# Tuning an antibody against a bacterial carrier domain

The target is a bacterial carrier domain-containing protein, or possibly one domain of it: MSENTYQPAILAFLREQFPDAVDDGPITETTPLMTSGVLDSLRIAVLMTFIRDRLGLLVPLEKIDAENFADVRSIAALLDEADPVPAATGGRR

The starting binder is an antibody Fv: VH: QVQLVQSGAEVKKPGASVKVSCKAFGYTFTDHFMHWVRQAPGQGLEWVGWIDPDDGETRYAQKFQGRVTMTRDTSISTAYMELSRLRSDDTAVYYCARYSWDVFERFKAYWGQGTMVTVSS VL: DIQMTQSPSSVSASVGDRVTIACQASQSVSKWLNWYQQRPGKAPQLLIYKASSLESGVPSRFSGSGSGTDFTLTINSLQPEDFATYYCQQIADDPVTFGGGTKLEIK

In silico complex, binder last:
């Protein structure tokens, strides 16, 4: 799956986990996440756990930056390039 | 800290069975496959199989099909490997191992201390 | 199943030497190749994962390289504690498989 593969899952996760993170409505695919304070270091760790465990993807530490995590659209584009957890070593569901 | 603790050494006669246990600490037992690997004296590492502790699904190396059974008890976070119809070339150290990735794409390998199984007449 | 071929099966070297160990997969494993060190009587210990990434606490004299089917473990300036057996392991495909091992002995 190429385009928009991960946007719905990330949106649903952020809305469920951080429902009051923005004052003026639900998080959208363009809501600023880093500059608005929706994501801080703790919340990024929670998101990365979701990405590994539920989406089955690995993101190296050097890719965790303000540009890649600026909004849901940027995160989804990053995940389109991410490596899947190798099947032999994953915690599969 | 993740830790895997195995049952003690076993001495068996040919034709018998052995059941080795592996108790997991420091993580959610059902989230990760448990692998079993053996090593005969002076020999290399040989994969035996894995169990998914969540649903009990298993996969065994073809060499062990029909002789190995892997089970688990999720209430005590323990995996088991039973090898039947033992023969002298089953003499080996049997390891349990859990592999995983942290959130920063770092691989982790956790091995039990090993269980020596000696098969002699 | 992916077969892993390690060479040499043994090597004799002196403290201070540079040693290379090769591992070849029967089909591509991409970067999903690990190296382990095993001392007598002990479980294997992870040295390198993803072909070239050092595990925490592993001395920098160890390095790994390669991708696809051909991989190398290099030990620069051997120390007395480096005399052990080394295994490659592919984790790209089920079942997980190991190379036959390389025993590094003191010359």
């Amino acid at each position: 799956m190429s385009e928009n593969t991960y946007q719905p899952a990330i949106l649903a996760f952020l809305r469920e986990q951080f429902p009051d993170a923005v004052d003026d409505g639900p998080i959208t695919e363009t809501t600023p996440l880093m500059t608005s304070g929706v994501l801080d270091s703790l919340r990024i760790a929670v998101l990365m756990t979701f990405i590994r465990d539920r989406l089955g993807l690995l993101v190296p530490l050097e890719k965790i930056d303000a540009e890649n995590f600026a909004d849901v659209r940027s995160i989804a584009a990053l995940l389109d390039e991410a490596d899947p957890v190798p099947a032999a070593t994953g915690g599969r569901r | 800290q993740v830790q895997l603790v195995q049952s003690g050494a076993e001495v068996k006669k040919p034709g018998a069975s052995v059941k080795v246990s592996c108790k997991a600490f420091g993580y959610t037992f059902t989230d990760h496959f448990m692998h079993w690997v053996r090593q005969a004296p002076g020999q290399g590492l040989e994969w035996v199989g894995w169990i998914d502790p969540d649903d009990g699904e298993t996969r065994y190396a073809q060499k062990f099909q029909g002789r190995v059974t892997m089970t688990r008890d999720t209430s005590i976070s323990t995996a088991y490997m039973e090898l039947s119809r033992l023969r002298s070339d089953d003499t080996a150290v049997y390891y349990c191992a859990r592999y995983s990735w942290d959130v920063f794409e770092r691989f982790k390998a956790y091995w039990g201390q090993g269980t020596m199984v000696t098969v002699s007449s | 199943d992916i077969q892993m071929t390690q060479s040499p099966s043994s090597v004799s070297a002196s403290v201070g030497d540079r040693v290379t160990i090769a591992c070849q997969a029967s089909q591509s494993v991409s970067k999903w190749l690990n190296w382990y060190q095993q001392r007598p009587g002990k479980a294997p210990q992870l040295l390198i994962y993803k072909a070239s990434s050092l595990e925490s606490g592993v001395p920098s004299r160890f390095s790994g390289s390669g991708s696809g089917t051909d991989f190398t473990l290099t030990i620069n300036s051997l120390q007395p504690e480096d005399f052990a057996t080394y295994y490659c392991q592919q984790i790209a495909d089920d079942p997980v498989t190991f190379g036959g091992g390389t025993k590094l002995e003191i010359k």

The site combines helical residues, including M48, T49, R52 and L61, the nearby loop residues L58, P60 and I64, and a tail running from D83 to R93. Target residues have no prefix, while H: and L: mark the antibody's heavy and light chains, each numbered sequentially.

All structures and outcomes here are computed, with a prediction rather than an experiment deciding each verdict. Every candidate is built from and compared with the parent, the best design so far.

## Around P86 and T89

What does H:Y99->F do to a CDR-H3 ring that rests against T89? It is predicted to be helpful, and this candidate becomes the parent. The phenylalanine only grazes T89, while H:V103 gains contact with R52. Removing the hydroxyl may let the loop settle differently.

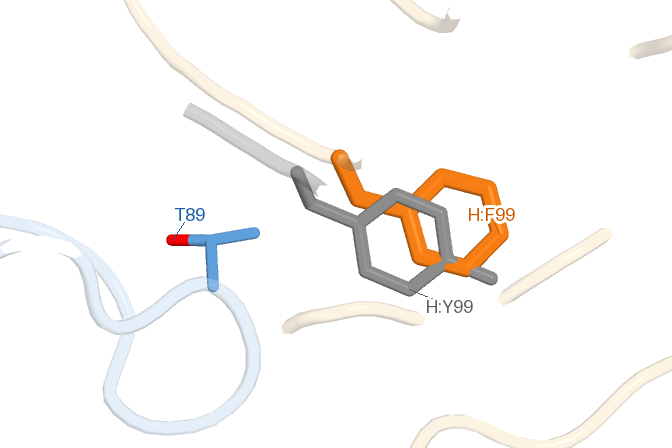
H:Y99->F beside T89, with the old side chain gray, the new one orange and target residues blue. Each close-up shows one of several predicted models, with close polar atoms joined by dashes; the description keeps to bonds found in a majority of the models.

How about L:W32->P + L:A92->P + L:D93->G? The tryptophan lies against L58, D83 and P86, while the other two skim the tail around A88. The set is predicted to be very harmful, and no reliable pose emerges. Lost aromatic packing or altered loop shapes could be responsible, but no single mutation can be blamed.

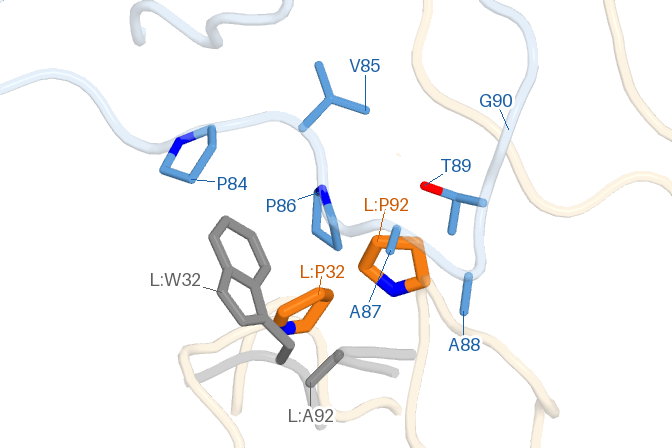
L:W32->P + L:A92->P overlaid on the parent's pose, along P84 to G90.

Can H:F107->T replace another ring that meets T89? The prediction is strongly harmful. The complex cannot be placed with confidence, perhaps because a small, polar threonine cannot support T89 or the surrounding loop as phenylalanine does.

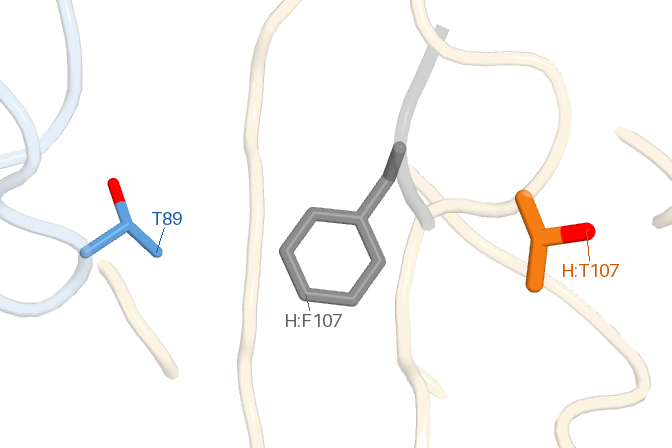
H:F107->T overlaid on the parent's pose, next to T89.

## The patch from L58 to I64

What happens with H:F104->P, where the ring nestles against L61 and I64? This too is predicted to be very harmful, leaving no trustworthy pose. Proline removes the ring and restricts the backbone, and either might disrupt this hydrophobic contact.

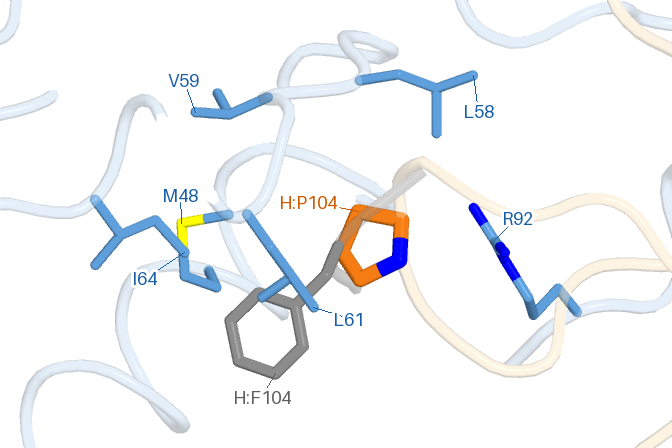
H:F104->P with M48, L61 and I64.

And H:H32->G + H:D102->E + H:E105->R? The histidine brushes G91, the aspartate brushes R52 and L58, and the glutamate lies on L58 and P60, near the similarly charged D83. The combination is predicted to be severely harmful. Arginine might seem a natural partner for D83, but with three changes and no dependable pose, the cause stays open.

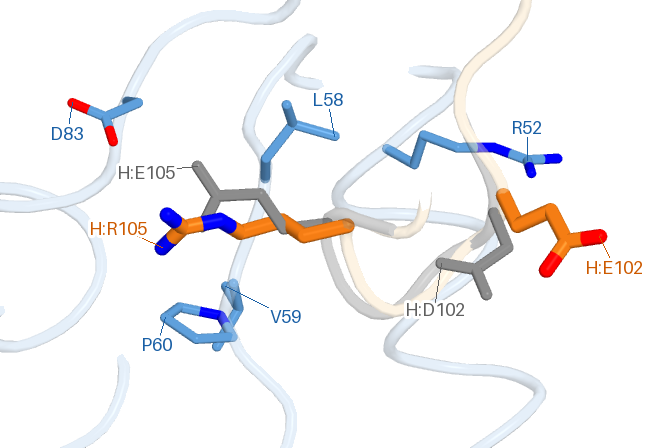
H:E105->R + H:D102->E near R52, L58, P60 and D83.

## Between the tail and the helices

How does H:F33->N + H:D102->E + L:D93->I fare? The phenylalanine covers G90, H:D102 lightly touches R52 and L58, and L:D93 grazes A88. The result is predicted to be harmful. All these contacts persist, and H:F104 even adds M48, so the contacts do not explain the decline.

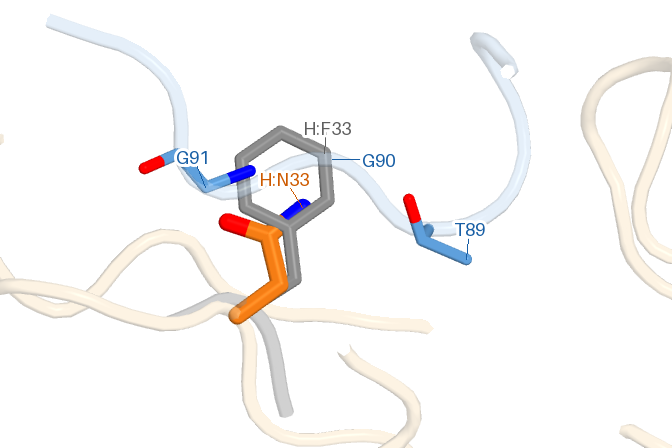
H:F33->N beside T89, G90 and G91.

What about H:W101->Y + H:E105->A + L:W32->F? H:W101 contacts L58, P86 and T89, with a hydrogen bond to T89 and a backbone hydrogen bond to R52. H:E105 sits on L58 and P60 near D83, and L:W32 spans L58, D83 and P86. Together they are predicted to be helpful, and all three mutations enter the parent.

The smaller side chains keep the packing and the R52 bond, though the T89 hydrogen bond goes. Alanine also removes a negative charge near D83. Less repulsion or less crowding may account for the gain, which belongs to the set as a whole.

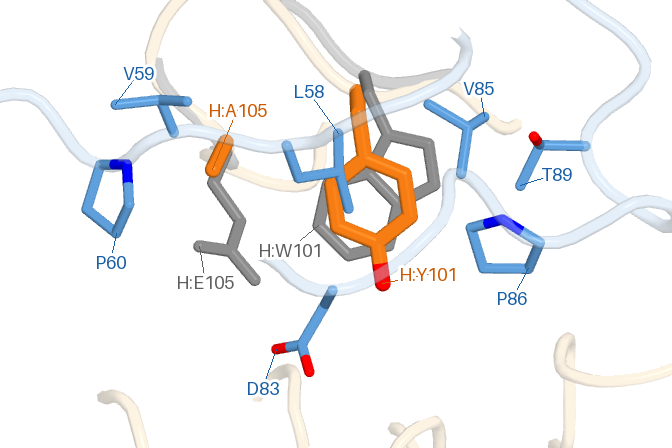
H:W101->Y + H:E105->A among L58, P60, D83, P86 and T89.

Does H:F104->L, which keeps a hydrophobic side chain facing L61 and I64, change much? It is predicted to be very harmful. Leucine still touches L61 and makes a backbone hydrogen bond with it, but loses I64. The patch seems to need the ring's reach and shape as well as its hydrophobicity.

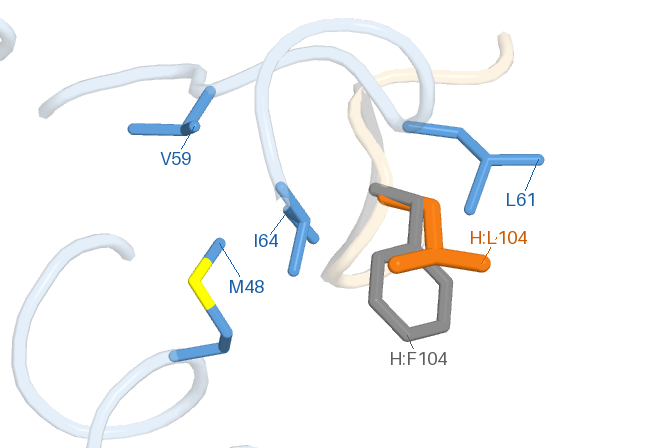
H:F104->L with M48, V59, L61 and I64.

Does L:D93->S matter, given the aspartate's faint contact with A88? The swap is predicted to be harmless but brings no gain, so the parent stays. Serine touches A88 just as lightly, suggesting that the charge contributes little.

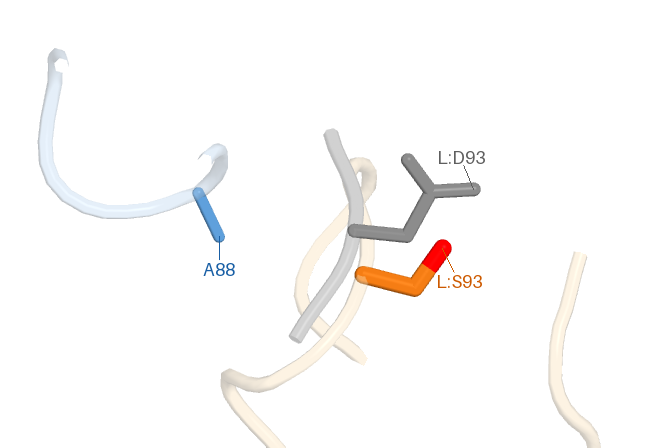
L:D93->S next to A88.

What comes of H:D31->W + H:F33->W + H:Y101->L? The aspartate has no steady partner, the phenylalanine covers G90, and the tyrosine meets L58, P86 and T89 while making the backbone bond to R52. This candidate is predicted to be harmful.

H:W31 finds no partner, H:W33 adds A88, and L:I91 and L:A92 gain backbone hydrogen bonds to A88 and A87. However, H:L101 loses both L58 and the R52 bond. Those losses may outweigh the gains, although the leucine is not tested alone.

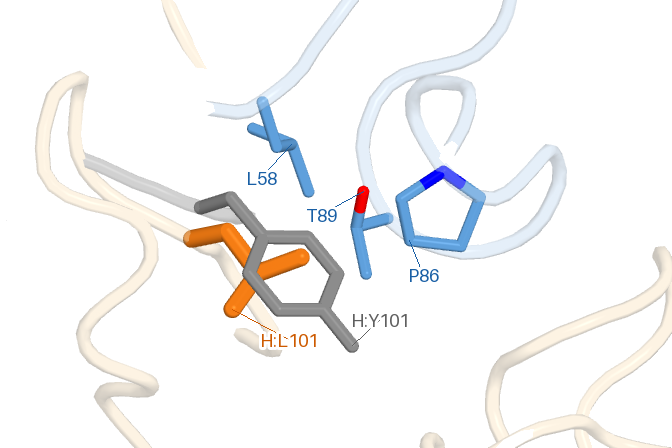
H:Y101->L beside L58, P86 and T89.

Could H:F104->K put lysine's long chain where the ring meets L61 and I64? It is predicted to be highly harmful, and the pose becomes uncertain. A flexible, charged side chain is probably a poor match for these nonpolar residues.

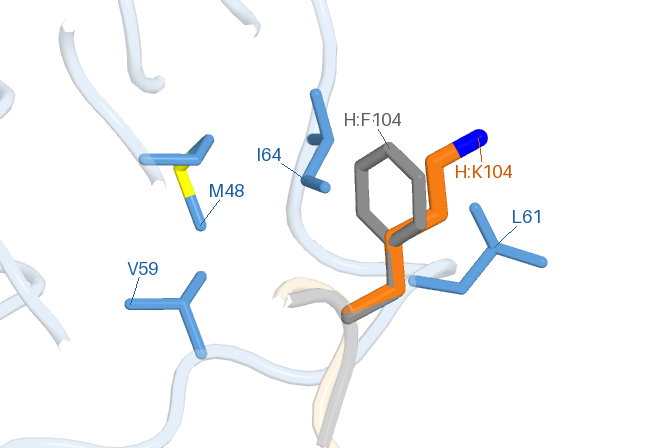
H:F104->K with M48, V59, L61 and I64.

## Along the tail from A88 to G91

What does H:D52->Y do at a CDR-H2 position with no lasting target contact? It is predicted to be harmless, with no advantage, and is not kept. Tyrosine reaches G91, but touching a glycine in a probably flexible tail may be worth little.

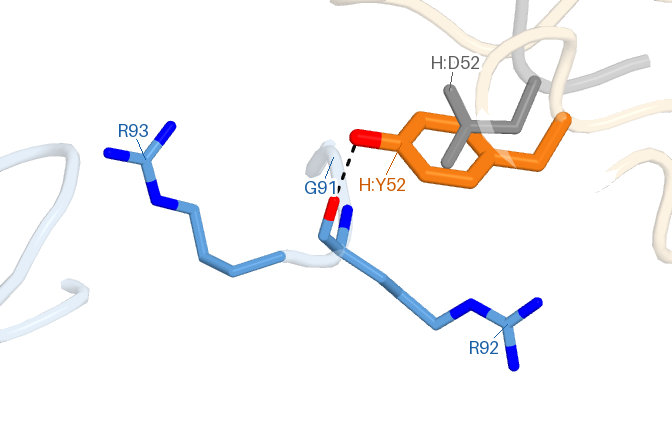
H:D52->Y near G91, R92 and R93.

Would L:D93->M alter the glancing contact with A88? The predicted effect is neutral, and the parent stands. Methionine, like serine, only brushes A88, as expected of a position at the rim.

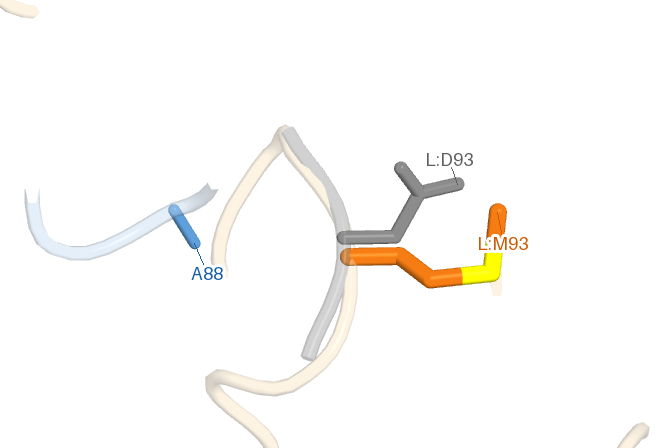
L:D93->M next to A88.

What if L:I91->V shortens the side chain lying against T89? This is predicted to be harmless, though no better, so isoleucine stays. Valine keeps the contact, which suggests the extra carbon is dispensable here.

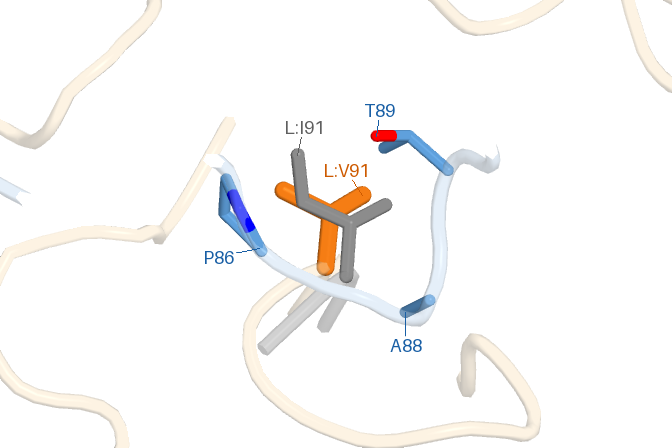
L:I91->V with P86, A88 and T89.

And L:V96->L, which lengthens a side chain that just reaches A88? Again the prediction is harmless, and the parent is unchanged. Leucine sits more fully against A88, but that closer contact apparently adds little.

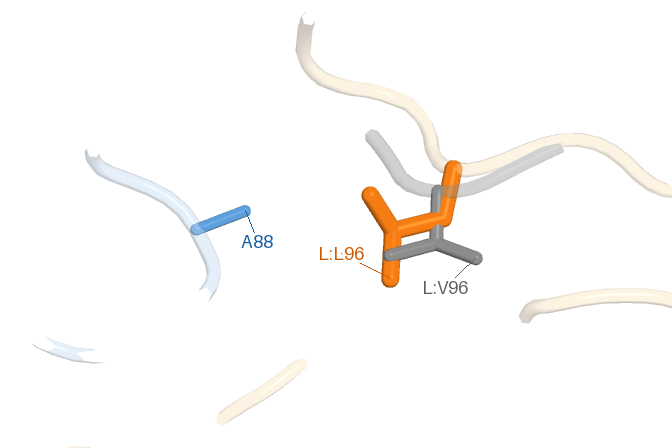
L:V96->L next to A88.

## Around L58 and D83

What follows from H:A105->G, removing the methyl group that rests on L58 and P60? It is predicted to be helpful and is carried forward. Glycine only skims L58 and V59, while H:H35 gains packing against A88. A smaller residue with more backbone freedom may let the rest of the interface seat better.

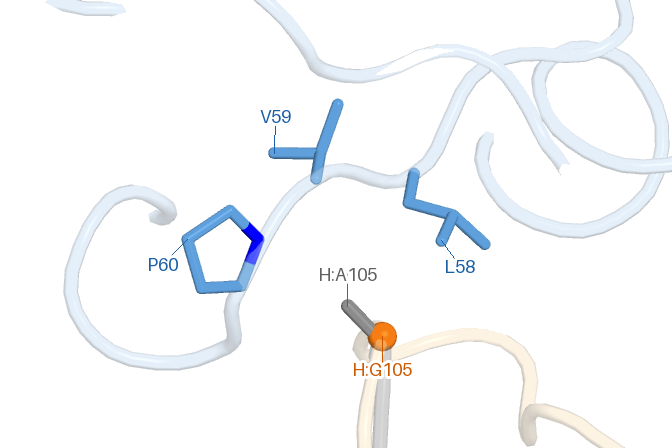
H:A105->G beside L58, V59 and P60.

How does L:F32->W fare, restoring tryptophan where phenylalanine now contacts D83 and P86? The reversal is predicted to be very harmful, so phenylalanine stays. Tryptophan adds L58, but H:F33, H:H35 and L:I91 all lose their packing against A88. The larger ring may shift the tail away from them.

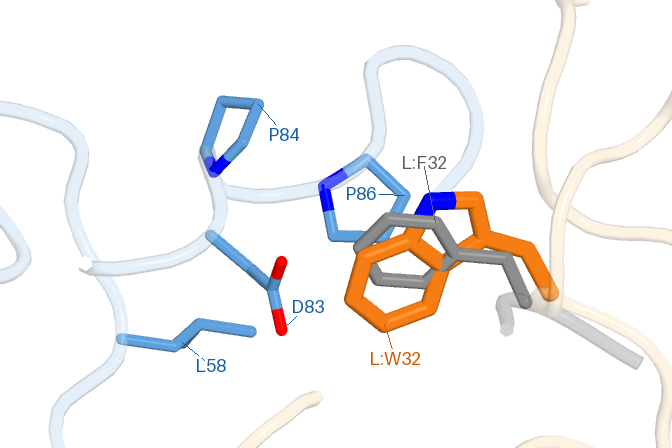
L:F32->W among L58, D83, P84 and P86.

## The whole interface

The best design overall carries H:Y99->F + H:W101->Y + H:E105->G + L:W32->F: VH: QVQLVQSGAEVKKPGASVKVSCKAFGYTFTDHFMHWVRQAPGQGLEWVGWIDPDDGETRYAQKFQGRVTMTRDTSISTAYMELSRLRSDDTAVYYCARFSYDVFGRFKAYWGQGTMVTVSS VL: DIQMTQSPSSVSASVGDRVTIACQASQSVSKFLNWYQQRPGKAPQLLIYKASSLESGVPSRFSGSGSGTDFTLTINSLQPEDFATYYCQQIADDPVTFGGGTKLEIK

It is predicted to be far better than the start, with moderate confidence in the modelled interface.

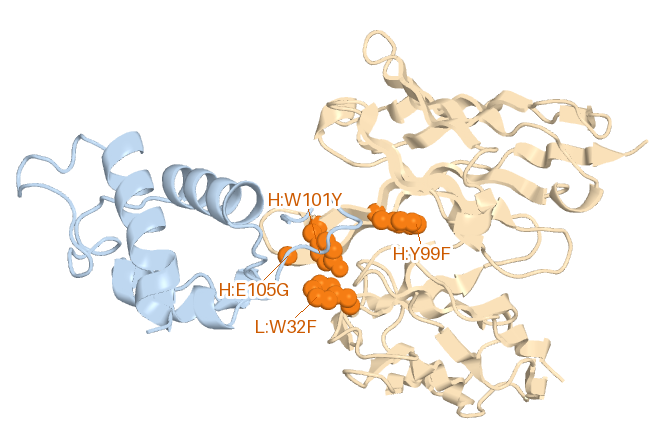
The whole final complex, with the target pale blue, the binder pale orange and side chains that differ from the start as orange spheres.

The predictions favor a binder that holds both the helical patch and the tail. On the patch, they want phenylalanine at H:104 to cover L61 and I64, with H:V103 alongside on M48, T49 and R52. An aromatic residue at H:101, here tyrosine, bridges the two regions. Along the tail they favor phenylalanine at H:99, H:107 and L:32, while H:F33, H:H35 and L:I91 gather around A88 and L:K50 pairs with D83.

Space appears to matter too: glycine does best at H:105, and tryptophan at L:32 is costly alongside it. The predictions argue against proline, leucine or lysine at H:104 and threonine at H:107. H:52, L:91, L:93 and L:96 tolerate the single mutations tried without rewarding them, so preserving the central aromatic fit looks more valuable than adding contacts at the edge.